# A minibinder against a clostridial YcxB-like domain

The starting design is a 65-residue helical minibinder that rests its third and fourth helices, and the loop between them, on a helical face of a YcxB-like C-terminal domain-containing protein from Clostridia.

Target sequence: MMEPVYYMEYSESFKIVNEMYTALYKYRNTKAWGPFKVQDIRTKAYEEARKRWAELKRISRKERTVKVSFCEDGFTCVTGDVTQEFSYGEIECICETDTTLALVADKRRKKEGFIALKKGSVKGKNLADLKEFLLKKCTKAGGSIQYL

Starting binder sequence: GLRAFIRTRAFRRANRRFKRWMRRDGPRSRAARRHAPRRFVAALVHRFPDSLADVDPEDLERVVA

The binder's Arg38, Val41, Ala42, Pro57 and Glu61 gather around the target's Tyr46, while its Val45 and Pro57 meet the target's Phe14. Around these aromatics lies a mostly basic rim of target residues: Lys15, Arg42, Glu47, Arg50 and Lys57. Plausible as they may be, all structures and binding effects here are computed, not measured.

## His46Glu

The binder's His46, on helix 3, lies against the target's Arg42 and hydrogen-bonds to it. Swapping it for glutamate likely makes a looser binder than the starting design, which remains the running best. The candidate has no reliable docked structure. Glutamate might seem a natural partner for arginine, but the flat histidine ring may offer packing that a carboxylate cannot replace.

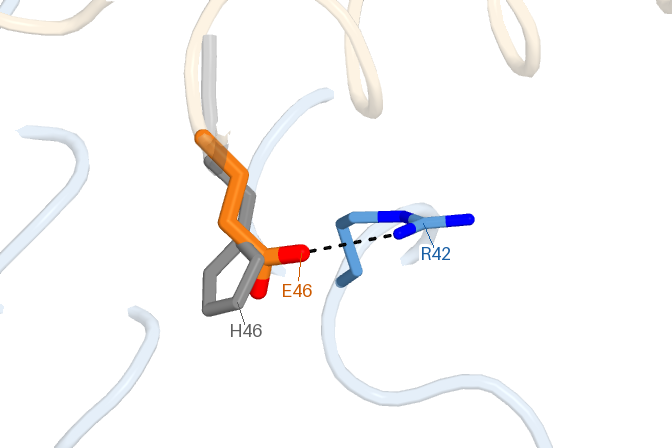
His46Glu beside the target's Arg42, with the old side chain gray, the new one orange and target residues blue. In every panel, a dashed line is a polar contact in that particular model; the text follows the consensus of the predictions, so the two can differ.

## Pro57Tyr

On helix 4, the binder's Pro57 nestles against the target's Phe14 and Tyr46. With tyrosine here, binding is expected to fall sharply relative to the running best. The candidate cannot be placed on the target with confidence. Proline is compact and suits the start of a helix, and a large ring probably does not fit the same space.

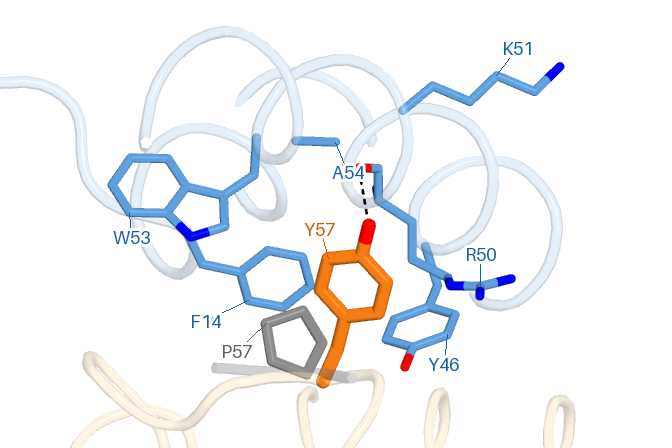
Pro57Tyr among the target's Phe14, Tyr46, Arg50 and Trp53.

## Asp50Met and Glu61Met

The binder's loop residue Asp50 forms a salt bridge with the target's Lys15. Its Glu61, on helix 4, lies against the target's Tyr46 and Arg50, hydrogen-bonding to the first and pairing with the second. The double methionine swap is classed as strongly affinity-reducing in the prediction. No dependable pose emerges. Removing two acids that face a basic surface is a plausible cause, though their shares cannot be separated.

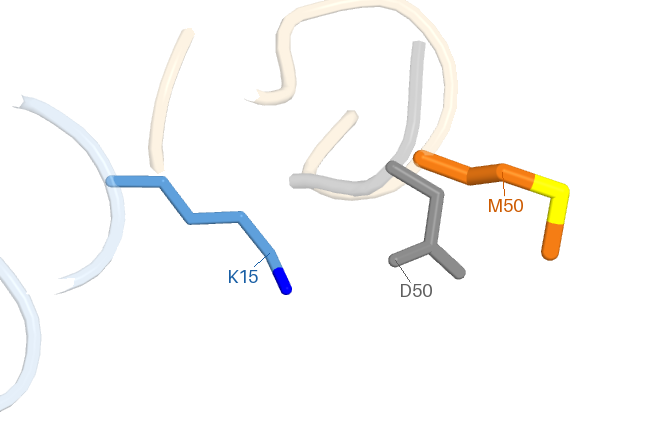
Asp50Met near the target's Lys15, with the variant laid onto the earlier design's pose.

## Arg38Tyr and Val41Ile

Both of these helix 3 residues touch the target's Tyr46, and the binder's Arg38 also sits near the like charge of the target's Arg50. Together, the swaps are expected to strengthen the complex greatly, and this candidate becomes the running best.

Tyr38 now lies against the target's Tyr46 and Arg50, and Ile41 keeps the Tyr46 contact with a slightly larger side chain. Elsewhere, the binder's His35 and Arg39 reach the target's Thr43 and Gln39, respectively, while its Glu58 lets go of the target's Arg50. Fuller packing or relief of repulsion could contribute, but the pair does not tell us which swap matters.

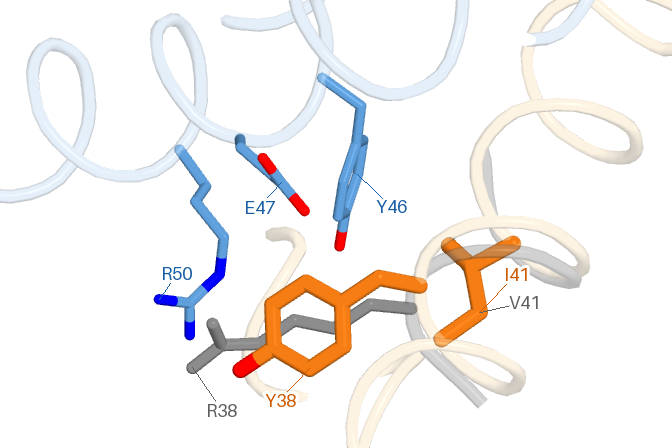
Arg38Tyr and Val41Ile with the target's Tyr46, Glu47 and Arg50.

## Tyr38Trp

The binder's new Tyr38 spans the target's Tyr46 and Arg50. Enlarging it to tryptophan is predicted to make the design bind much worse, so tyrosine stays. The indole keeps both contacts and adds the target's Glu47, so the contacts alone do not explain the loss. The rigid double ring may simply be awkward to accommodate.

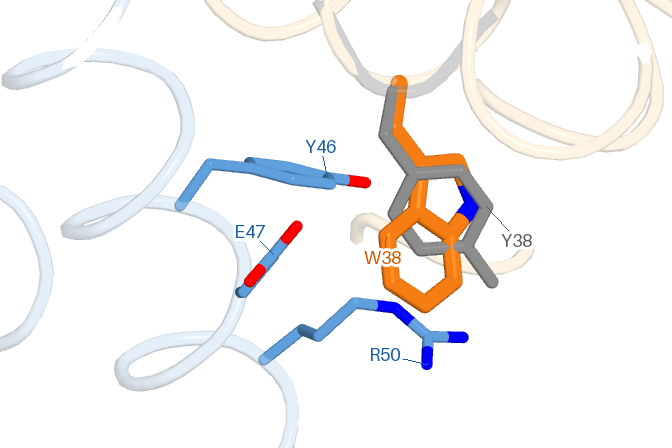
Tyr38Trp against the target's Tyr46, Glu47 and Arg50.

## Ala31Phe

The binder's Ala31, on helix 3, makes no lasting contact with the target. Phenylalanine here likely gives a looser binder than the running best. The ring finds no steady partner either. The binder's His35 loses the target's Thr43, and its Ala53 regains a contact with the target's Lys15, but these small shifts offer no clear explanation.

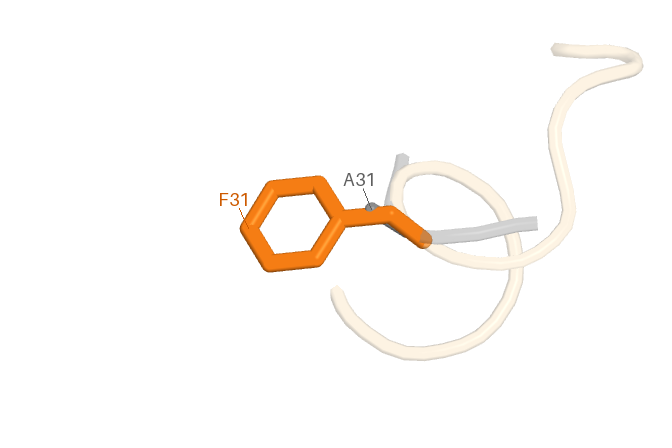
Ala31Phe, with no target residue close enough to be drawn.

## Val45Tyr

In the running best, the binder's Val45 on helix 3 touches the target's Phe14 and Tyr46. Once it becomes tyrosine, binding is expected to increase, and the swap is carried forward. Tyr45 has the same two partners, and its ring presumably covers them more fully than valine can. The gain comes even though the binder's Asp50 loses its salt bridge to the target's Lys15, against which the binder's Ala53 now rests.

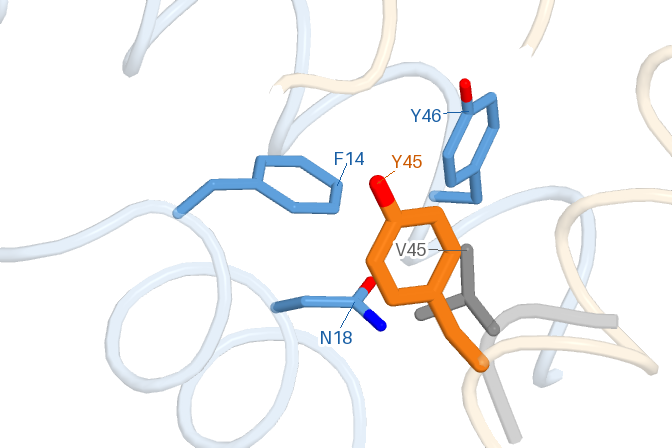
Val45Tyr with the target's Phe14, Asn18 and Tyr46.

## Asp56Asn and Glu61Pro

The binder's loop residue Asp56 hydrogen-bonds to the target's Trp53 and pairs with its Lys57, while the binder's Glu61 holds the target's Tyr46 and Arg50. The prediction puts this pair of swaps among the strongly affinity-reducing changes. The candidate's position on the target becomes uncertain. Two negative charges are gone and a proline interrupts helix 4, and either change could be responsible.

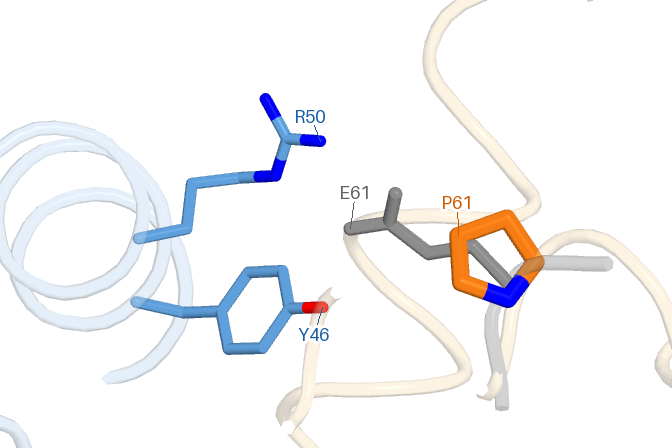
Glu61Pro near the target's Tyr46 and Arg50, with the variant laid onto the earlier design's pose.

## Pro37Ile

The binder's Pro37 sits within helix 3 and has no steady target partner. Replacing it with isoleucine is expected to strengthen the complex, making this the running best. Ile37 has no steady partner either, but the neighbouring Tyr38 gains contact with the target's Glu47 and a hydrogen bond to its Arg50. Proline cannot donate a backbone hydrogen bond, so removing it probably steadies the helix that presents the binding residues.

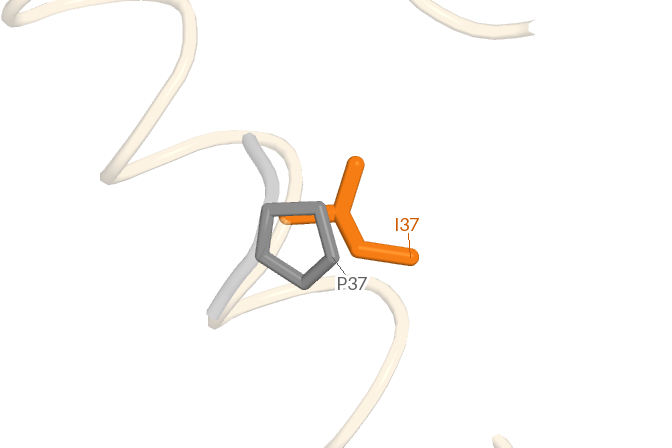
Pro37Ile, with no target residue near enough to be shown.

## Glu61Val

The binder's Glu61 still hydrogen-bonds to the target's Tyr46 and forms a salt bridge with its Arg50. A swap to valine is predicted to make binding much worse. Val61 only grazes that tyrosine, and the binder's Glu58 switches from the target's Lys57 to Arg50, evidently without making up the loss. The position seems to need glutamate's reach and its carboxylate.

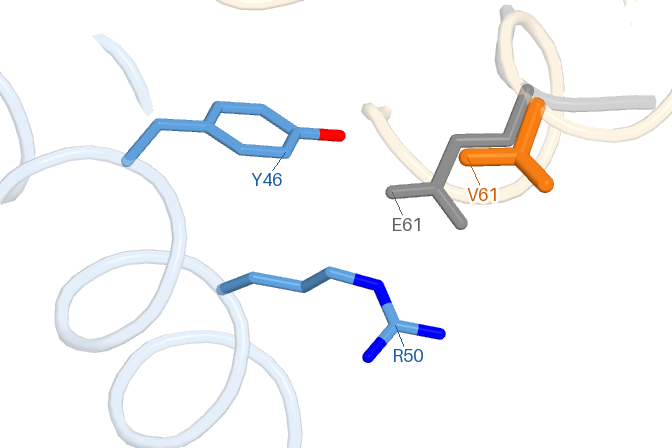
Glu61Val beside the target's Tyr46 and Arg50.

## Ala42Glu

The binder's Ala42, on helix 3, is tucked against the target's Arg42 and Tyr46. Glutamate here likely makes a far looser binder than the running best.

The new side chain does form a salt bridge with the target's Arg42 and a hydrogen bond to its Asn18, but the whole binder shifts. The binder's His35 loses its hydrogen bond to the target's Glu47, and its Tyr38 leaves the target's Arg50. The new polar contacts appear to come at the cost of the close fit that alanine allows.

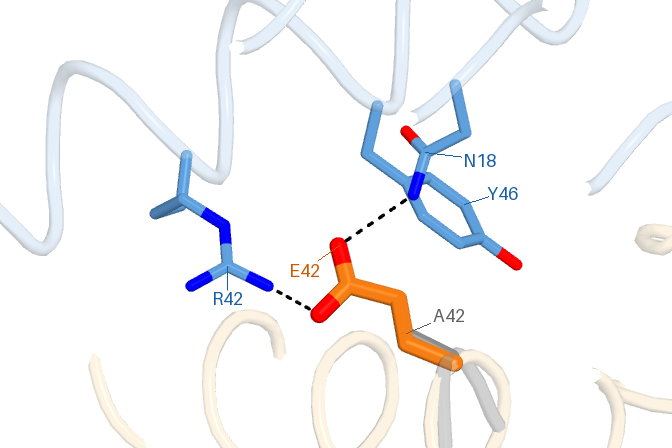
Ala42Glu with the target's Asn18, Arg42 and Tyr46, the old binder laid onto the new pose.

## Ala42Val

This candidate puts valine in place of the same binder alanine, beside the target's Arg42 and Tyr46. Binding is expected to decrease relative to the running best. Val42 keeps both partners, although the binder's Ala53 slips off the target's Lys15. Since a modest hydrophobic enlargement also costs something, space is probably tight here, and valine is less comfortable in a helix too.

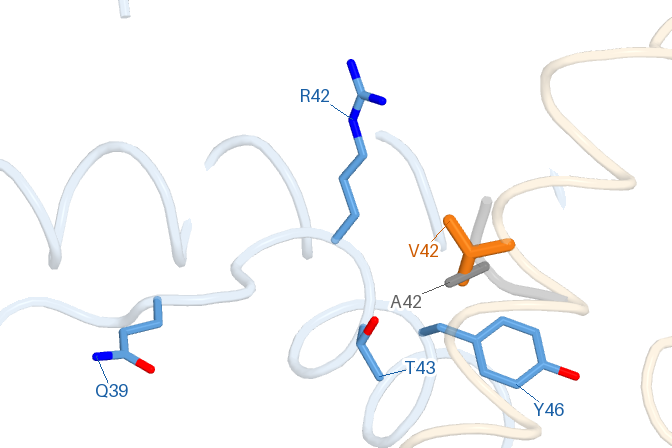
Ala42Val among the target's Gln39, Arg42, Thr43 and Tyr46.

## Tyr38Arg

The binder's Tyr38 now touches the target's Tyr46, Glu47 and Arg50, with a hydrogen bond to the last. Restoring the original arginine is classed as roughly affinity-neutral in the prediction, and the running best keeps its tyrosine.

Arg38 lies along the target's Tyr46 and Arg50 despite the like charge, and the binder's Pro57 and Glu61 add packing against that target arginine. Repulsion therefore seems a minor matter. This hints that Val41Ile mattered in the earlier pair, though the binder has changed since and that swap is never tested alone.

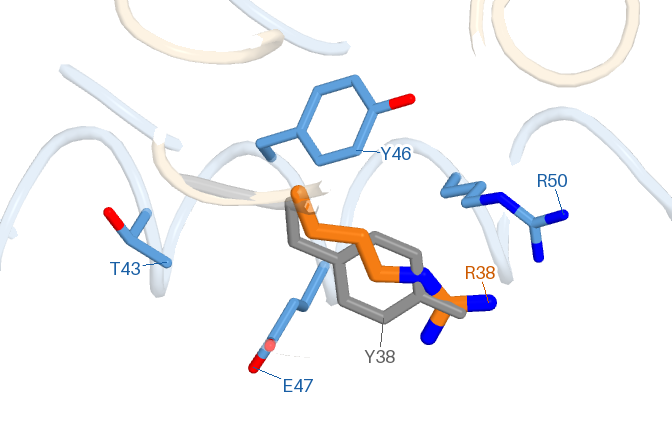
Tyr38Arg with the target's Thr43, Tyr46, Glu47 and Arg50.

## Tyr38Phe

Phenylalanine removes the hydroxyl from the binder's Tyr38, the residue that hydrogen-bonds to the target's Arg50. The swap is expected to leave the complex about as strong as before, and it is not carried forward. Phe38 still covers the target's Tyr46, Glu47 and Arg50, so the hydrogen bond seems dispensable. Tyrosine, phenylalanine and flexible arginine may all supply enough packing without tryptophan's breadth.

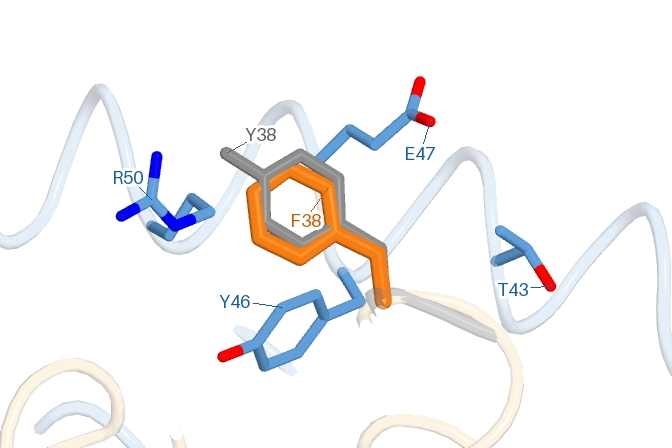
Tyr38Phe with the target's Thr43, Tyr46, Glu47 and Arg50.

## Ile41Trp and Pro57Tyr

The binder's Ile41 leans on the target's Tyr46, and its Pro57 fits among the target's Phe14, Tyr46 and Trp53. With both swaps, the design is predicted to bind far worse than the running best. The modelling yields no trustworthy complex, perhaps because of crowding around the target's aromatics. Pro57Tyr was already damaging alone, so we learn little about Ile41Trp.

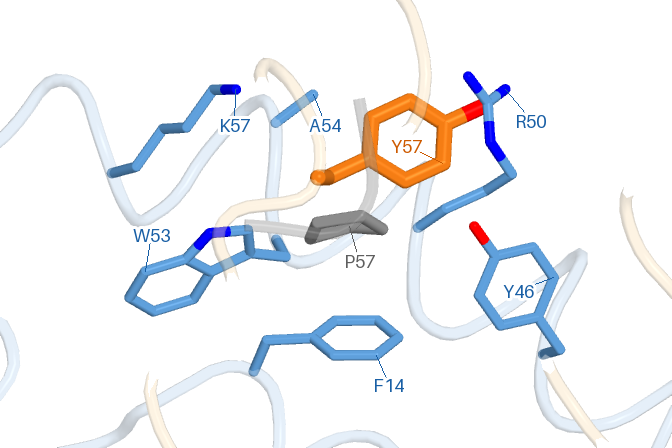
Pro57Tyr near the target's Phe14, Tyr46 and Trp53, with the variant laid onto the earlier design's pose.

## Glu61Pro

Here proline alone replaces the binder's Glu61, the partner of the target's Tyr46 and Arg50. This likely makes a much looser binder. Pro61 holds no lasting target contact, and others loosen too, including the hydrogen bond from the binder's Asp56 to the target's Trp53. Proline may distort helix 4, but valine fares badly as well, which points to loss of the glutamate's interactions as the shared cause.

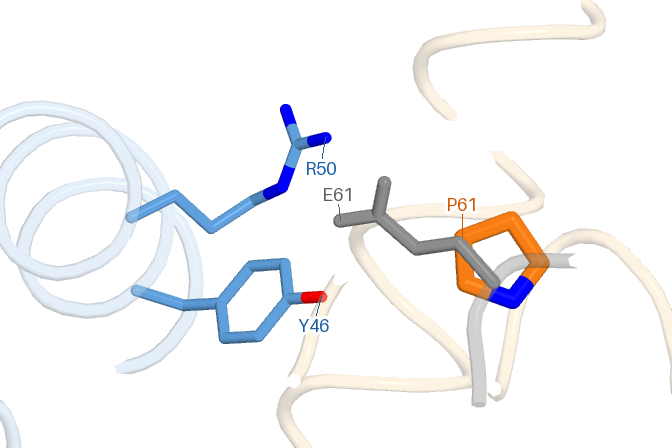
Glu61Pro beside the target's Tyr46 and Arg50.

## Ala42Tyr and Ala53Trp

The binder's Ala42 sits against the target's Arg42 and Tyr46, and its loop residue Ala53 touches the target's Lys15. With both enlarged to aromatics, binding is expected to drop steeply, and the running best stands. No convincing pose is found. Crowding at binder position 42 would agree with the glutamate and valine results, but the effect of Ala53Trp cannot be separated out.

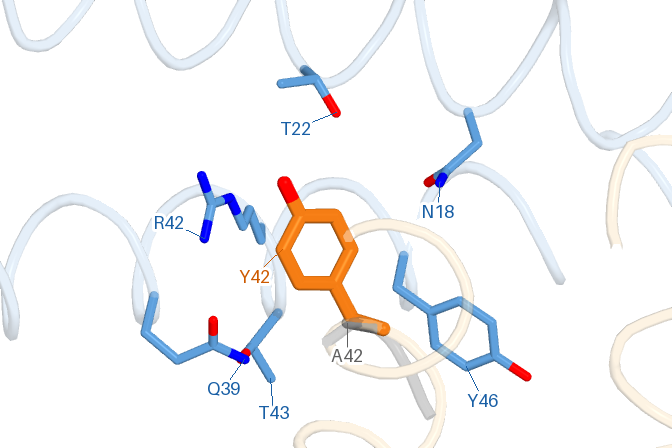
Ala42Tyr near the target's Asn18, Arg42 and Tyr46, with the variant laid onto the earlier design's pose.

## The final design and what the target wants

The best design overall carries Pro37Ile, Arg38Tyr, Val41Ile and Val45Tyr, all on helix 3. It is predicted to bind far better than the start, with a confidently modelled interface.

Final binder sequence: GLRAFIRTRAFRRANRRFKRWMRRDGPRSRAARRHAIYRFIAALYHRFPDSLADVDPEDLERVVA

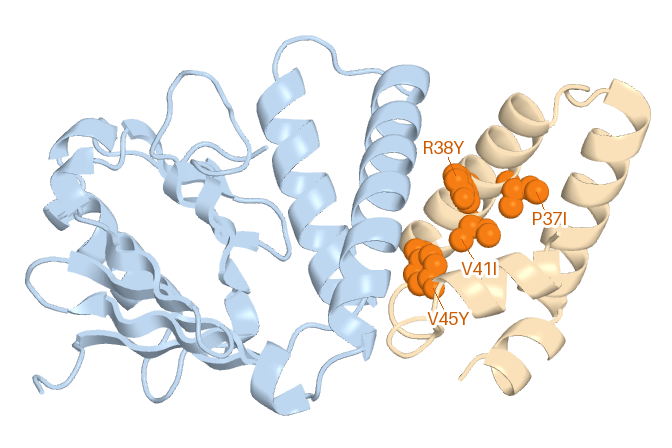
The whole final complex, with the target pale blue, the binder pale orange and the side chains that differ from the start as orange spheres.

The predictions favor close packing around the target's Tyr46 and Phe14. On the binder, that means tyrosine at 45, small alanine at 42 and compact proline at 57, with isoleucine at 41 supported only as part of a pair. Position 38 accepts tyrosine, phenylalanine or arginine about equally. Beside it, isoleucine is preferred to proline at 37, probably for the sake of the helix.

At the rim, the predictions favor keeping the binder's Glu61, which ties the target's Tyr46 to its Arg50, and the binder's His46 against the target's Arg42. The binder's Asp56 and Glu58 complement the target's Lys57, though neither is tested alone.

The changes to avoid are larger side chains at binder position 42, tyrosine at 57, tryptophan at 38, phenylalanine at 31 and loss of the acid at 61. Nor does an arginine on the target automatically call for an acid opposite it: glutamate at either binder position 42 or 46 is predicted to weaken binding.